Designing a minibinder against phosphoheptose isomerase

The surface that this binder covers on phosphoheptose isomerase is made mostly of loops, with acidic side chains set among methionine, isoleucine and tyrosine. The binder is a helical protein of 88 residues. Nothing here is measured: structures and binding effects alike are computational predictions.

Target sequence: MKIYVDIDNTICKTEGMDYSKSSPIFANIEKINKLYDSGNEIIYWTARGSITKIDHFELTEKQLKKWNCKYHKLSVGQKPYYDLLICDKTKRIEEI

Starting binder: SEARRIMRRLLGLSARVLSAATVRRLARRVRGVESPEEIGEAVYLILKEAGARLAREVRRRADSMGISERNRRIVKAAADMVIKEAQQ

The two are predicted to dock like this:
């Protein structure tokens, strides 16, 4: 399956834009790694830098590698803003 | 929303030192901001444009803005980034 996974406040705890200080939530990272190991395509995506236009790709990539996140693709700064997603194809991280 | 109140307050303060055109551009860039990371980016953007002196003032006043503890931390952290960058 192709699965998009959010980063901030999904697999790490982030407050504001000091992304270098985001702290990993290893229990959630392990959930996603199990989905990867089951043969799913894992795509991490984030809105980091969408407002400032600062390029956070390298920082984010290094964090995912440091935290041992398994994934196929990373998309930074292109995740749209929304307050709520109503969809037939969504789960909260707590539901898995 | 609390995010909208923060943006209005900071845009208003920034108008003391920025042109009306710049303030309008900033207002458009931060329209609709609600999530914690977006609040942080928006505060940083406004304070970076307005300068370190305003960032220091906002840093000092964050506890008296009548906003949640989480958003106080976010505002302070964004201001600190602007201040630190100005010292380099």
């Amino acid at each position: 399956m192709k699965i998009y996974v959010d980063i901030d406040n999904t697999i790490c705890k982030t407050e504001g834009m000091d992304y270098s200080k985001s702290s990993p939530i290893f229990a959630n990272i392990e959930k996603i790694n199990k989905l990867y190991d089951s043969g799913n395509e894992i795509i991490y995506w984030t809105a980091r830098g969408s407002i400032t236009k600062i390029d956070h790709f390298e920082l984010t990539e290094k964090q995912l590698k440091k935290w041992n996140c398994k994934y196929h693709k990373l998309s930074v700064g292109q995740k749209p803003y929304y307050d709520l997603l109503i969809c037939d194809k969504t789960k909260r991280i707590e539901e898995i | 929303s609390e995010a909208r109140r923060i943006m209005r307050r900071l845009l208003g303060l920034s108008a003391r030192v920025l042109s009306a055109a710049t303030v309008r551009r900033l207002a458009r860039r931060v329209r609709g901001v609600e999530s914690p990371e977006e609040i942080g980016e928006a505060v940083y953007l406004i304070l970076k444009e307005a300068g370190a002196r305003l960032a220091r003032e906002v840093r000092r006043r964050a506890d008296s803005m009548g906003i949640s503890e989480r958003n106080r931390r976010i505002v302070k952290a964004a201001a600190d980034m602007v201040i630190k960058e100005a010292q380099q």

Initially, the binder's third helix lies against target Met17, Tyr19, Tyr81 and the loop from Gly49 to Ile54, while its fifth helix meets target Glu15 to Met17. Each design makes one substitution in the incumbent, the best binder so far, and is compared with it.

Arg29Ala shortens a binder residue in helix 2 that hydrogen-bonds to the backbone of target Ile51. Following this substitution, the complex shows essentially unchanged predicted binding, and the starting binder stays. Alanine only grazes Ile51, and binder Glu38 now sits near the like-charged target Asp83. The hydrogen bond appears dispensable in this setting.

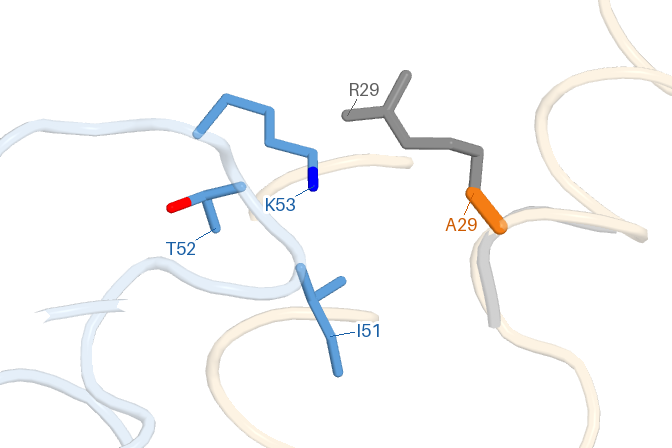
Arg29Ala, with the old side chain in gray, the new one in orange, and target Ile51, Thr52 and Lys53 in blue. In every panel, a dashed line is a polar contact in that particular model; a bond that most other predictions lack is treated as absent in the text.

Leu45Phe enlarges a helix 3 residue that brushes target Ile51. The binder bearing it is predicted to stick less well than the incumbent, so leucine remains. The variant cannot be placed reliably on the target, leaving no contacts to explain the loss.

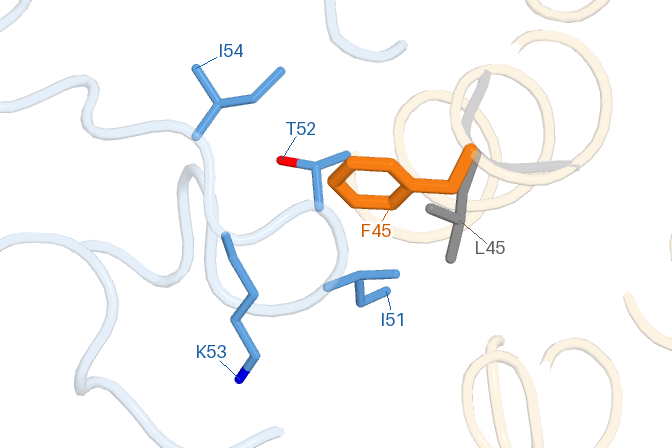
Leu45Phe overlaid on the earlier pose, beside target Ile51 to Ile54.

Glu38Trp replaces a helix 3 glutamate that rests against target Ile51 and Tyr81. For this binder, the substitution helps predicted binding and is carried forward. Tryptophan packs against target Ala47 and Tyr81 and hydrogen-bonds to the backbone of Tyr82. Binder Ser35 gains two hydrogen bonds to target Asp83, and binder Glu41 gains one to the backbone of target Ser50. A broad, neutral ring probably suits this partly nonpolar patch better than an acid does.

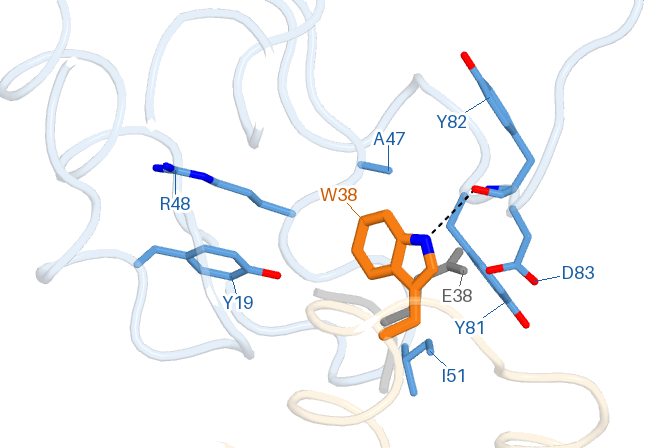
Glu38Trp among target Ala47, Ile51, Tyr81, Tyr82 and Asp83.

Glu34Asn alters a binder loop residue lying against target Asp83. Following the change, the modelled complex shows improved binding, and this design becomes the incumbent. Asparagine hardly reaches Asp83, so the likely benefit is relief of repulsion between two acids.

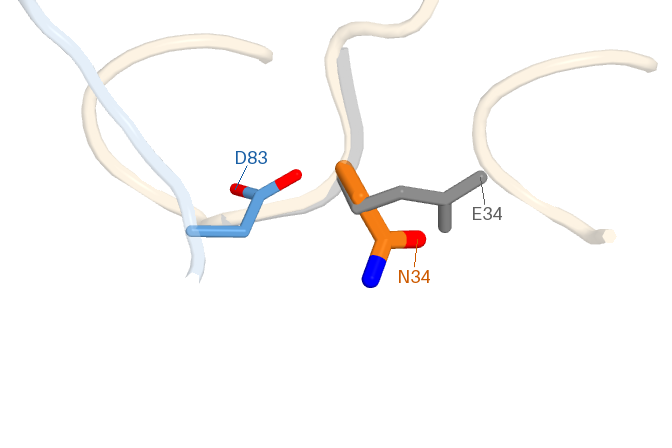
Glu34Asn beside target Asp83.

Trp38Glu restores the original residue in place of the ring that contacts target Ala47, Tyr81 and Tyr82. This binder is expected to stick worse than the incumbent, which keeps tryptophan. Glutamate lies against target Ile51 and Tyr81 with its charge near Asp83, and binder Ser35 loses both bonds to that aspartate. New hydrogen bonds from binder Asn34 and Glu41 apparently do not compensate.

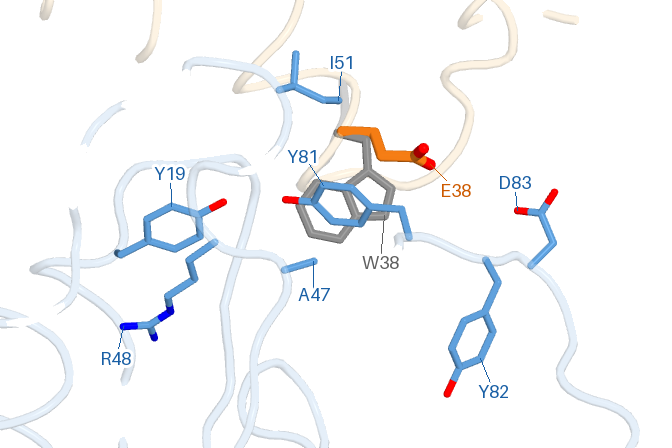
Trp38Glu among target Ala47, Ile51, Tyr81, Tyr82 and Asp83.

Ala21Ser adds a hydroxyl at a helix 2 position with no lasting target contact. The substitution is computed to be about binding-neutral and is not kept. Serine also stays clear of the target, which probably explains the indifference.

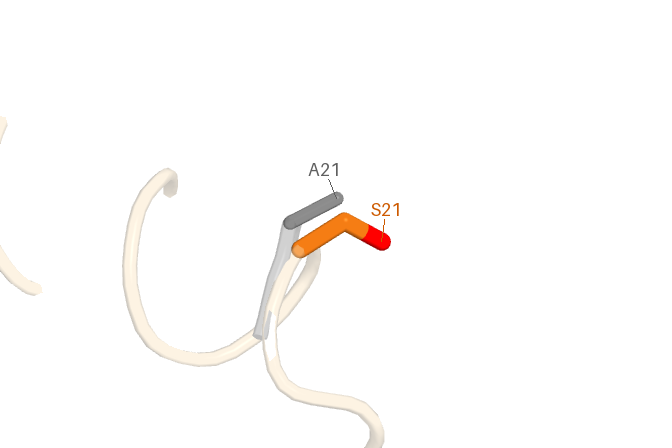
Ala21Ser, with no target residue near enough to draw.

Ser35Arg replaces the loop serine that hydrogen-bonds to target Asp83 through both backbone and side chain. Following the substitution, predicted binding is severely impaired, and serine stays. No dependable bound arrangement emerges. Although arginine might seem a natural partner for an acid, the close geometry of a small hydroxyl probably matters more here than opposite charge.

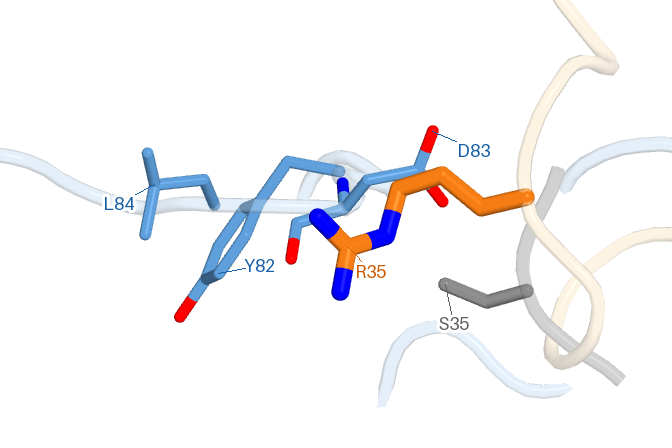
Ser35Arg overlaid on the earlier pose, with target Tyr82, Asp83 and Leu84.

Glu37Leu changes a helix 3 residue that, in the incumbent, hydrogen-bonds to target Asn9. The binder bearing leucine is predicted to stick about as well as the incumbent and does not replace it. Leucine settles against target Asp8 and Thr14. Shedding a charge near Asp8 and gaining packing may roughly offset the lost hydrogen bond.

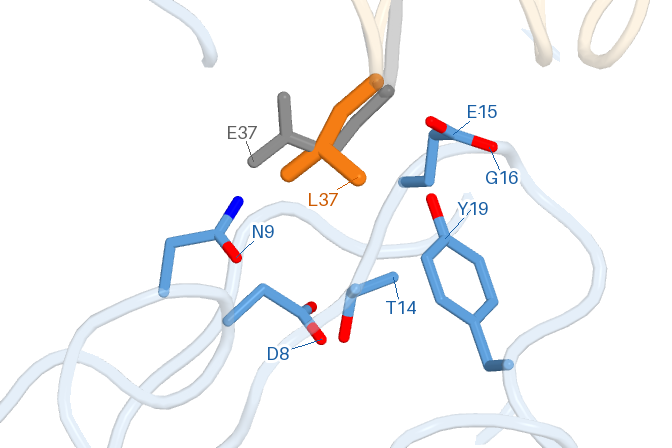
Glu37Leu with target Asp8, Asn9, Thr14 and Tyr19.

Tyr44Met removes a helix 3 ring that lies against target Met17, Thr52 and Ile54. For this binder, the change greatly hinders modelled binding and is dropped. The variant's position on the target is uncertain. A flexible methionine may be unable to bridge the two target loops as the broad ring does.

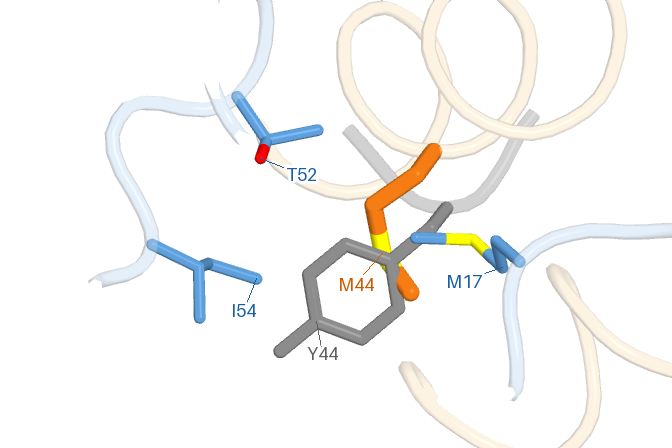
Tyr44Met with target Met17, Thr52 and Ile54.

Gly32Glu adds a side chain to a binder loop glycine that just reaches target Asp83. Following this change, the complex shows sharply impaired predicted binding, so glycine is retained. With no trustworthy placement, the cause is open: the loop may need glycine's backbone freedom, or Asp83 may repel the new acid.

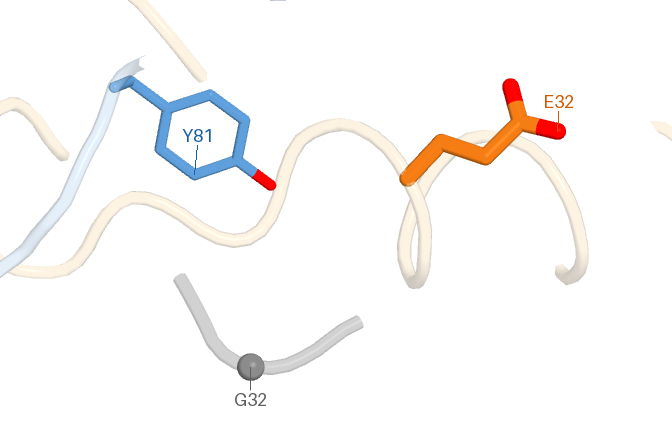
Gly32Glu overlaid on the earlier pose, near target Tyr81.

Glu37Gln swaps the acid that hydrogen-bonds to target Asn9 for its amide. The resulting binder is predicted to stick better than the incumbent and takes its place. Glutamine packs against and hydrogen-bonds to target Asp8 and Tyr19, and its backbone bonds to that of target Glu15. Binder Arg29 also gains packing against target Ile51. Since leucine removes the same charge without benefit, the gain probably needs a residue that is both neutral and able to hydrogen-bond.

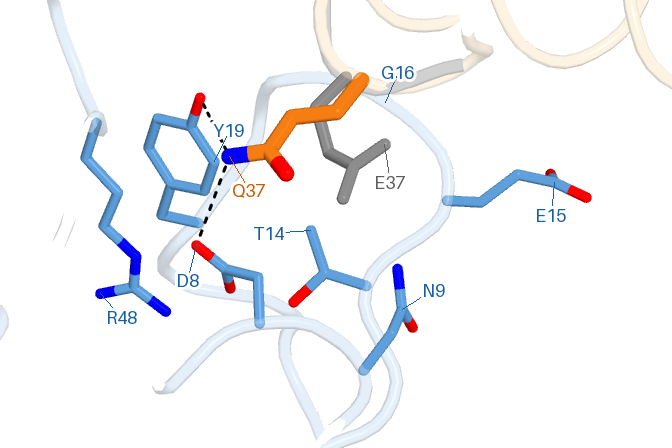
Glu37Gln with target Asp8, Asn9, Glu15 and Tyr19.

Trp38Gln replaces the ring now nestled against target Ala47, Ile51 and Tyr81. The substitution hinders computed binding, and tryptophan stays. Glutamine keeps Ile51 and Tyr81 but misses Ala47. Binder Asn34 and Gln37 gain hydrogen bonds, while binder Ser35 again loses its hold on target Asp83. Because a neutral amide also falls short, the ring's bulk and shape probably matter beyond its lack of charge.

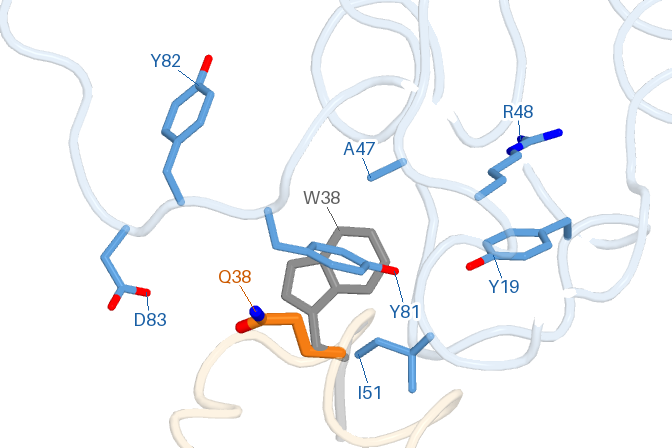
Trp38Gln among target Ala47, Ile51, Tyr81 and Asp83.

Arg29Lys keeps the charge of a binder residue that now hydrogen-bonds to the backbone of target Ile51 and leans on Ile51 and Lys53. Following the swap, the modelled complex shows impaired binding, so arginine remains. Lysine loses these contacts and merely skims target Tyr81. Alanine's earlier neutrality suggests either that arginine matters more with its added packing or that lysine carries a cost of its own.

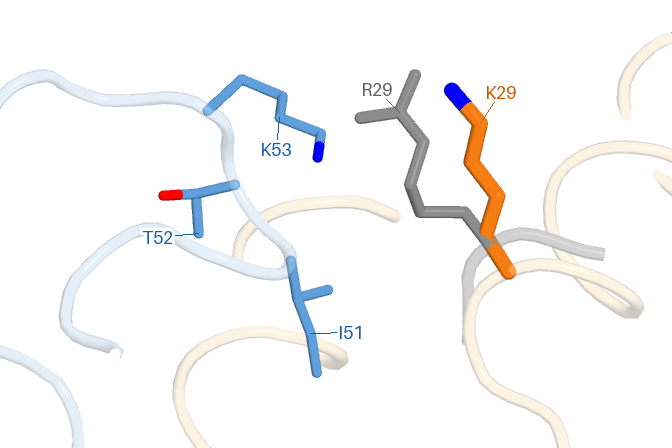
Arg29Lys with target Ile51, Thr52 and Lys53.

Gly40Tyr puts a ring on a helix 3 glycine in faint contact with target Met17. The binder bearing it is expected to stick far worse than the incumbent and is set aside. It finds no convincing position on the target, plausibly because the helix passes too close to the target loop to fit tyrosine.

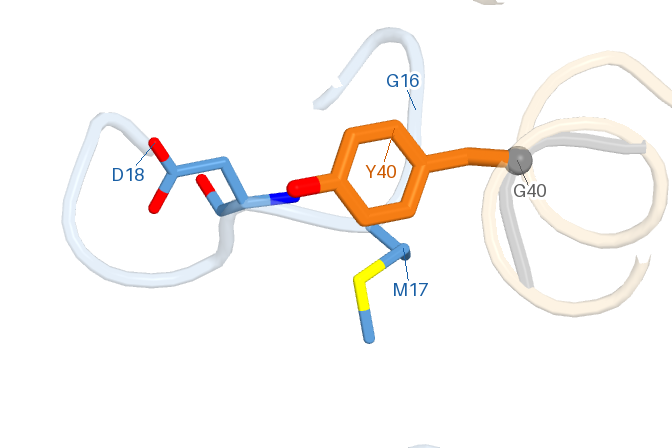
Gly40Tyr overlaid on the earlier pose, with target Gly16, Met17 and Asp18.

Arg31Ala trims a binder loop residue that only brushes target Tyr81. For this binder, the substitution strongly hinders predicted binding, and arginine is kept. The variant has no reliable placement, and so slight a contact does not explain so large a loss. Arginine may help shape the binder's own loop.

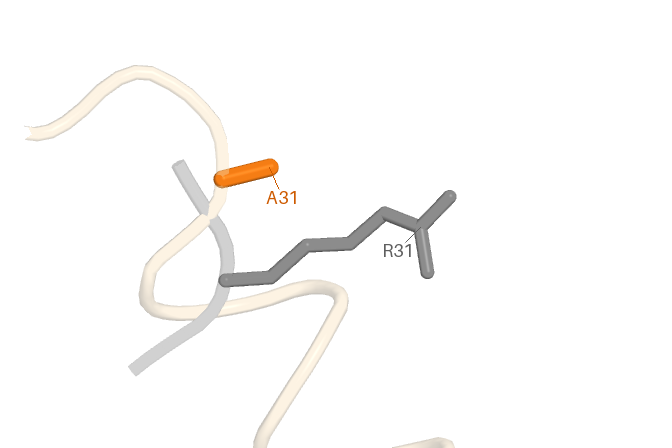
Arg31Ala, with no target residue close enough to show.

Arg56Glu reverses a charge in helix 4, at a position without steady target contact. Following the reversal, computed binding is about unchanged, and the incumbent stands. Glutamate does not engage the target either. Binder Arg29 and Ile74 lose packing against target Ile51 and Gly16, respectively, at little apparent cost.

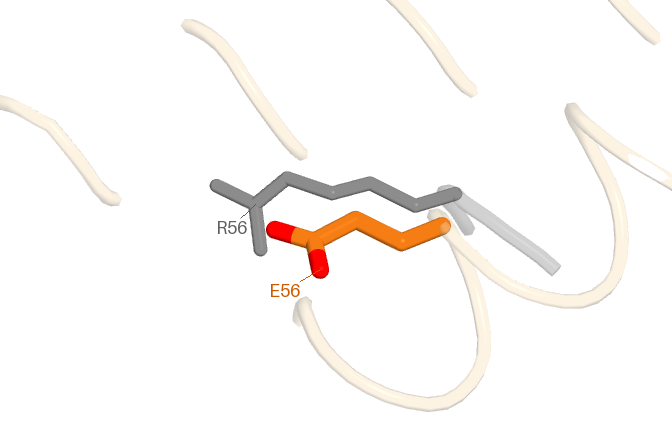
Arg56Glu, with no target residue within drawing range.

Arg16Glu reverses a charge in helix 1, where arginine makes no persistent target contact. This binder is predicted to stick about as well as the incumbent, which stays. Binder Arg29 loses its packing against target Ile51, but the new glutamate remains off the interface, which is probably why it matters little.

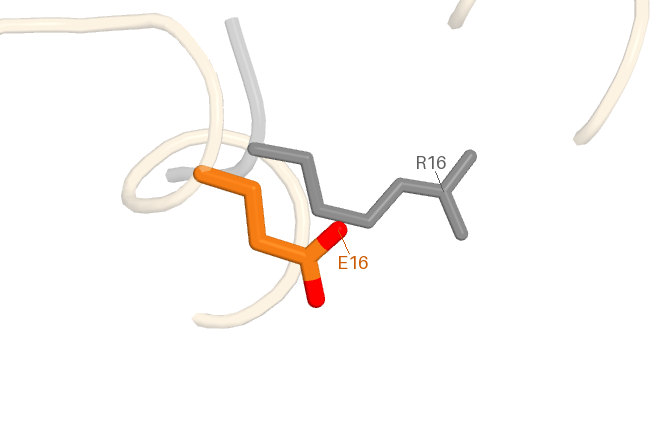
Arg16Glu, with no target residue near enough to appear.

The best design overall carries Glu34Asn, Glu37Gln and Glu38Trp. It is predicted to bind far better than the starting binder, and its interface is modelled with confidence.

Final binder: SEARRIMRRLLGLSARVLSAATVRRLARRVRGVNSPQWIGEAVYLILKEAGARLAREVRRRADSMGISERNRRIVKAAADMVIKEAQQ

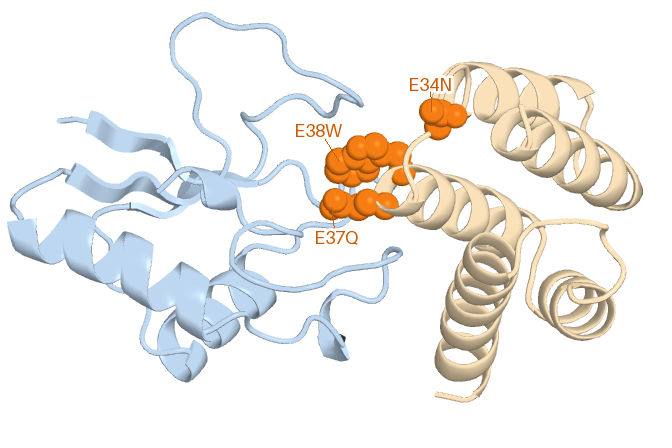
The whole final complex, with the target in pale blue, the binder in pale orange and the substituted side chains as orange spheres.

Against this target, the predictions favor an interface carried by binder helix 3. It calls for a neutral hydrogen-bonding amide at 37, facing target Asp8 and Tyr19; a large aromatic at 38, against target Ala47, Ile51 and Tyr81; and an aromatic at 44, across target Met17, Thr52 and Ile54. Nearby, they favor serine at binder position 35 to hold target Asp83, asparagine over an acid at 34, and arginine over lysine at 29. Binder Glu41 bonds to the target backbone from Gly49 to Thr52, and helix 5 adds packing and a salt bridge from Arg73 to target Glu15, though no substitution tests these contacts.

The predictions disfavor acids at binder positions 32, 34, 37 and 38, near the target's aspartates, as well as the bulkier residues tried at 35, 40 and 45. They also favor keeping binder Arg31, Gly32 and Gly40, however little these residues touch the target.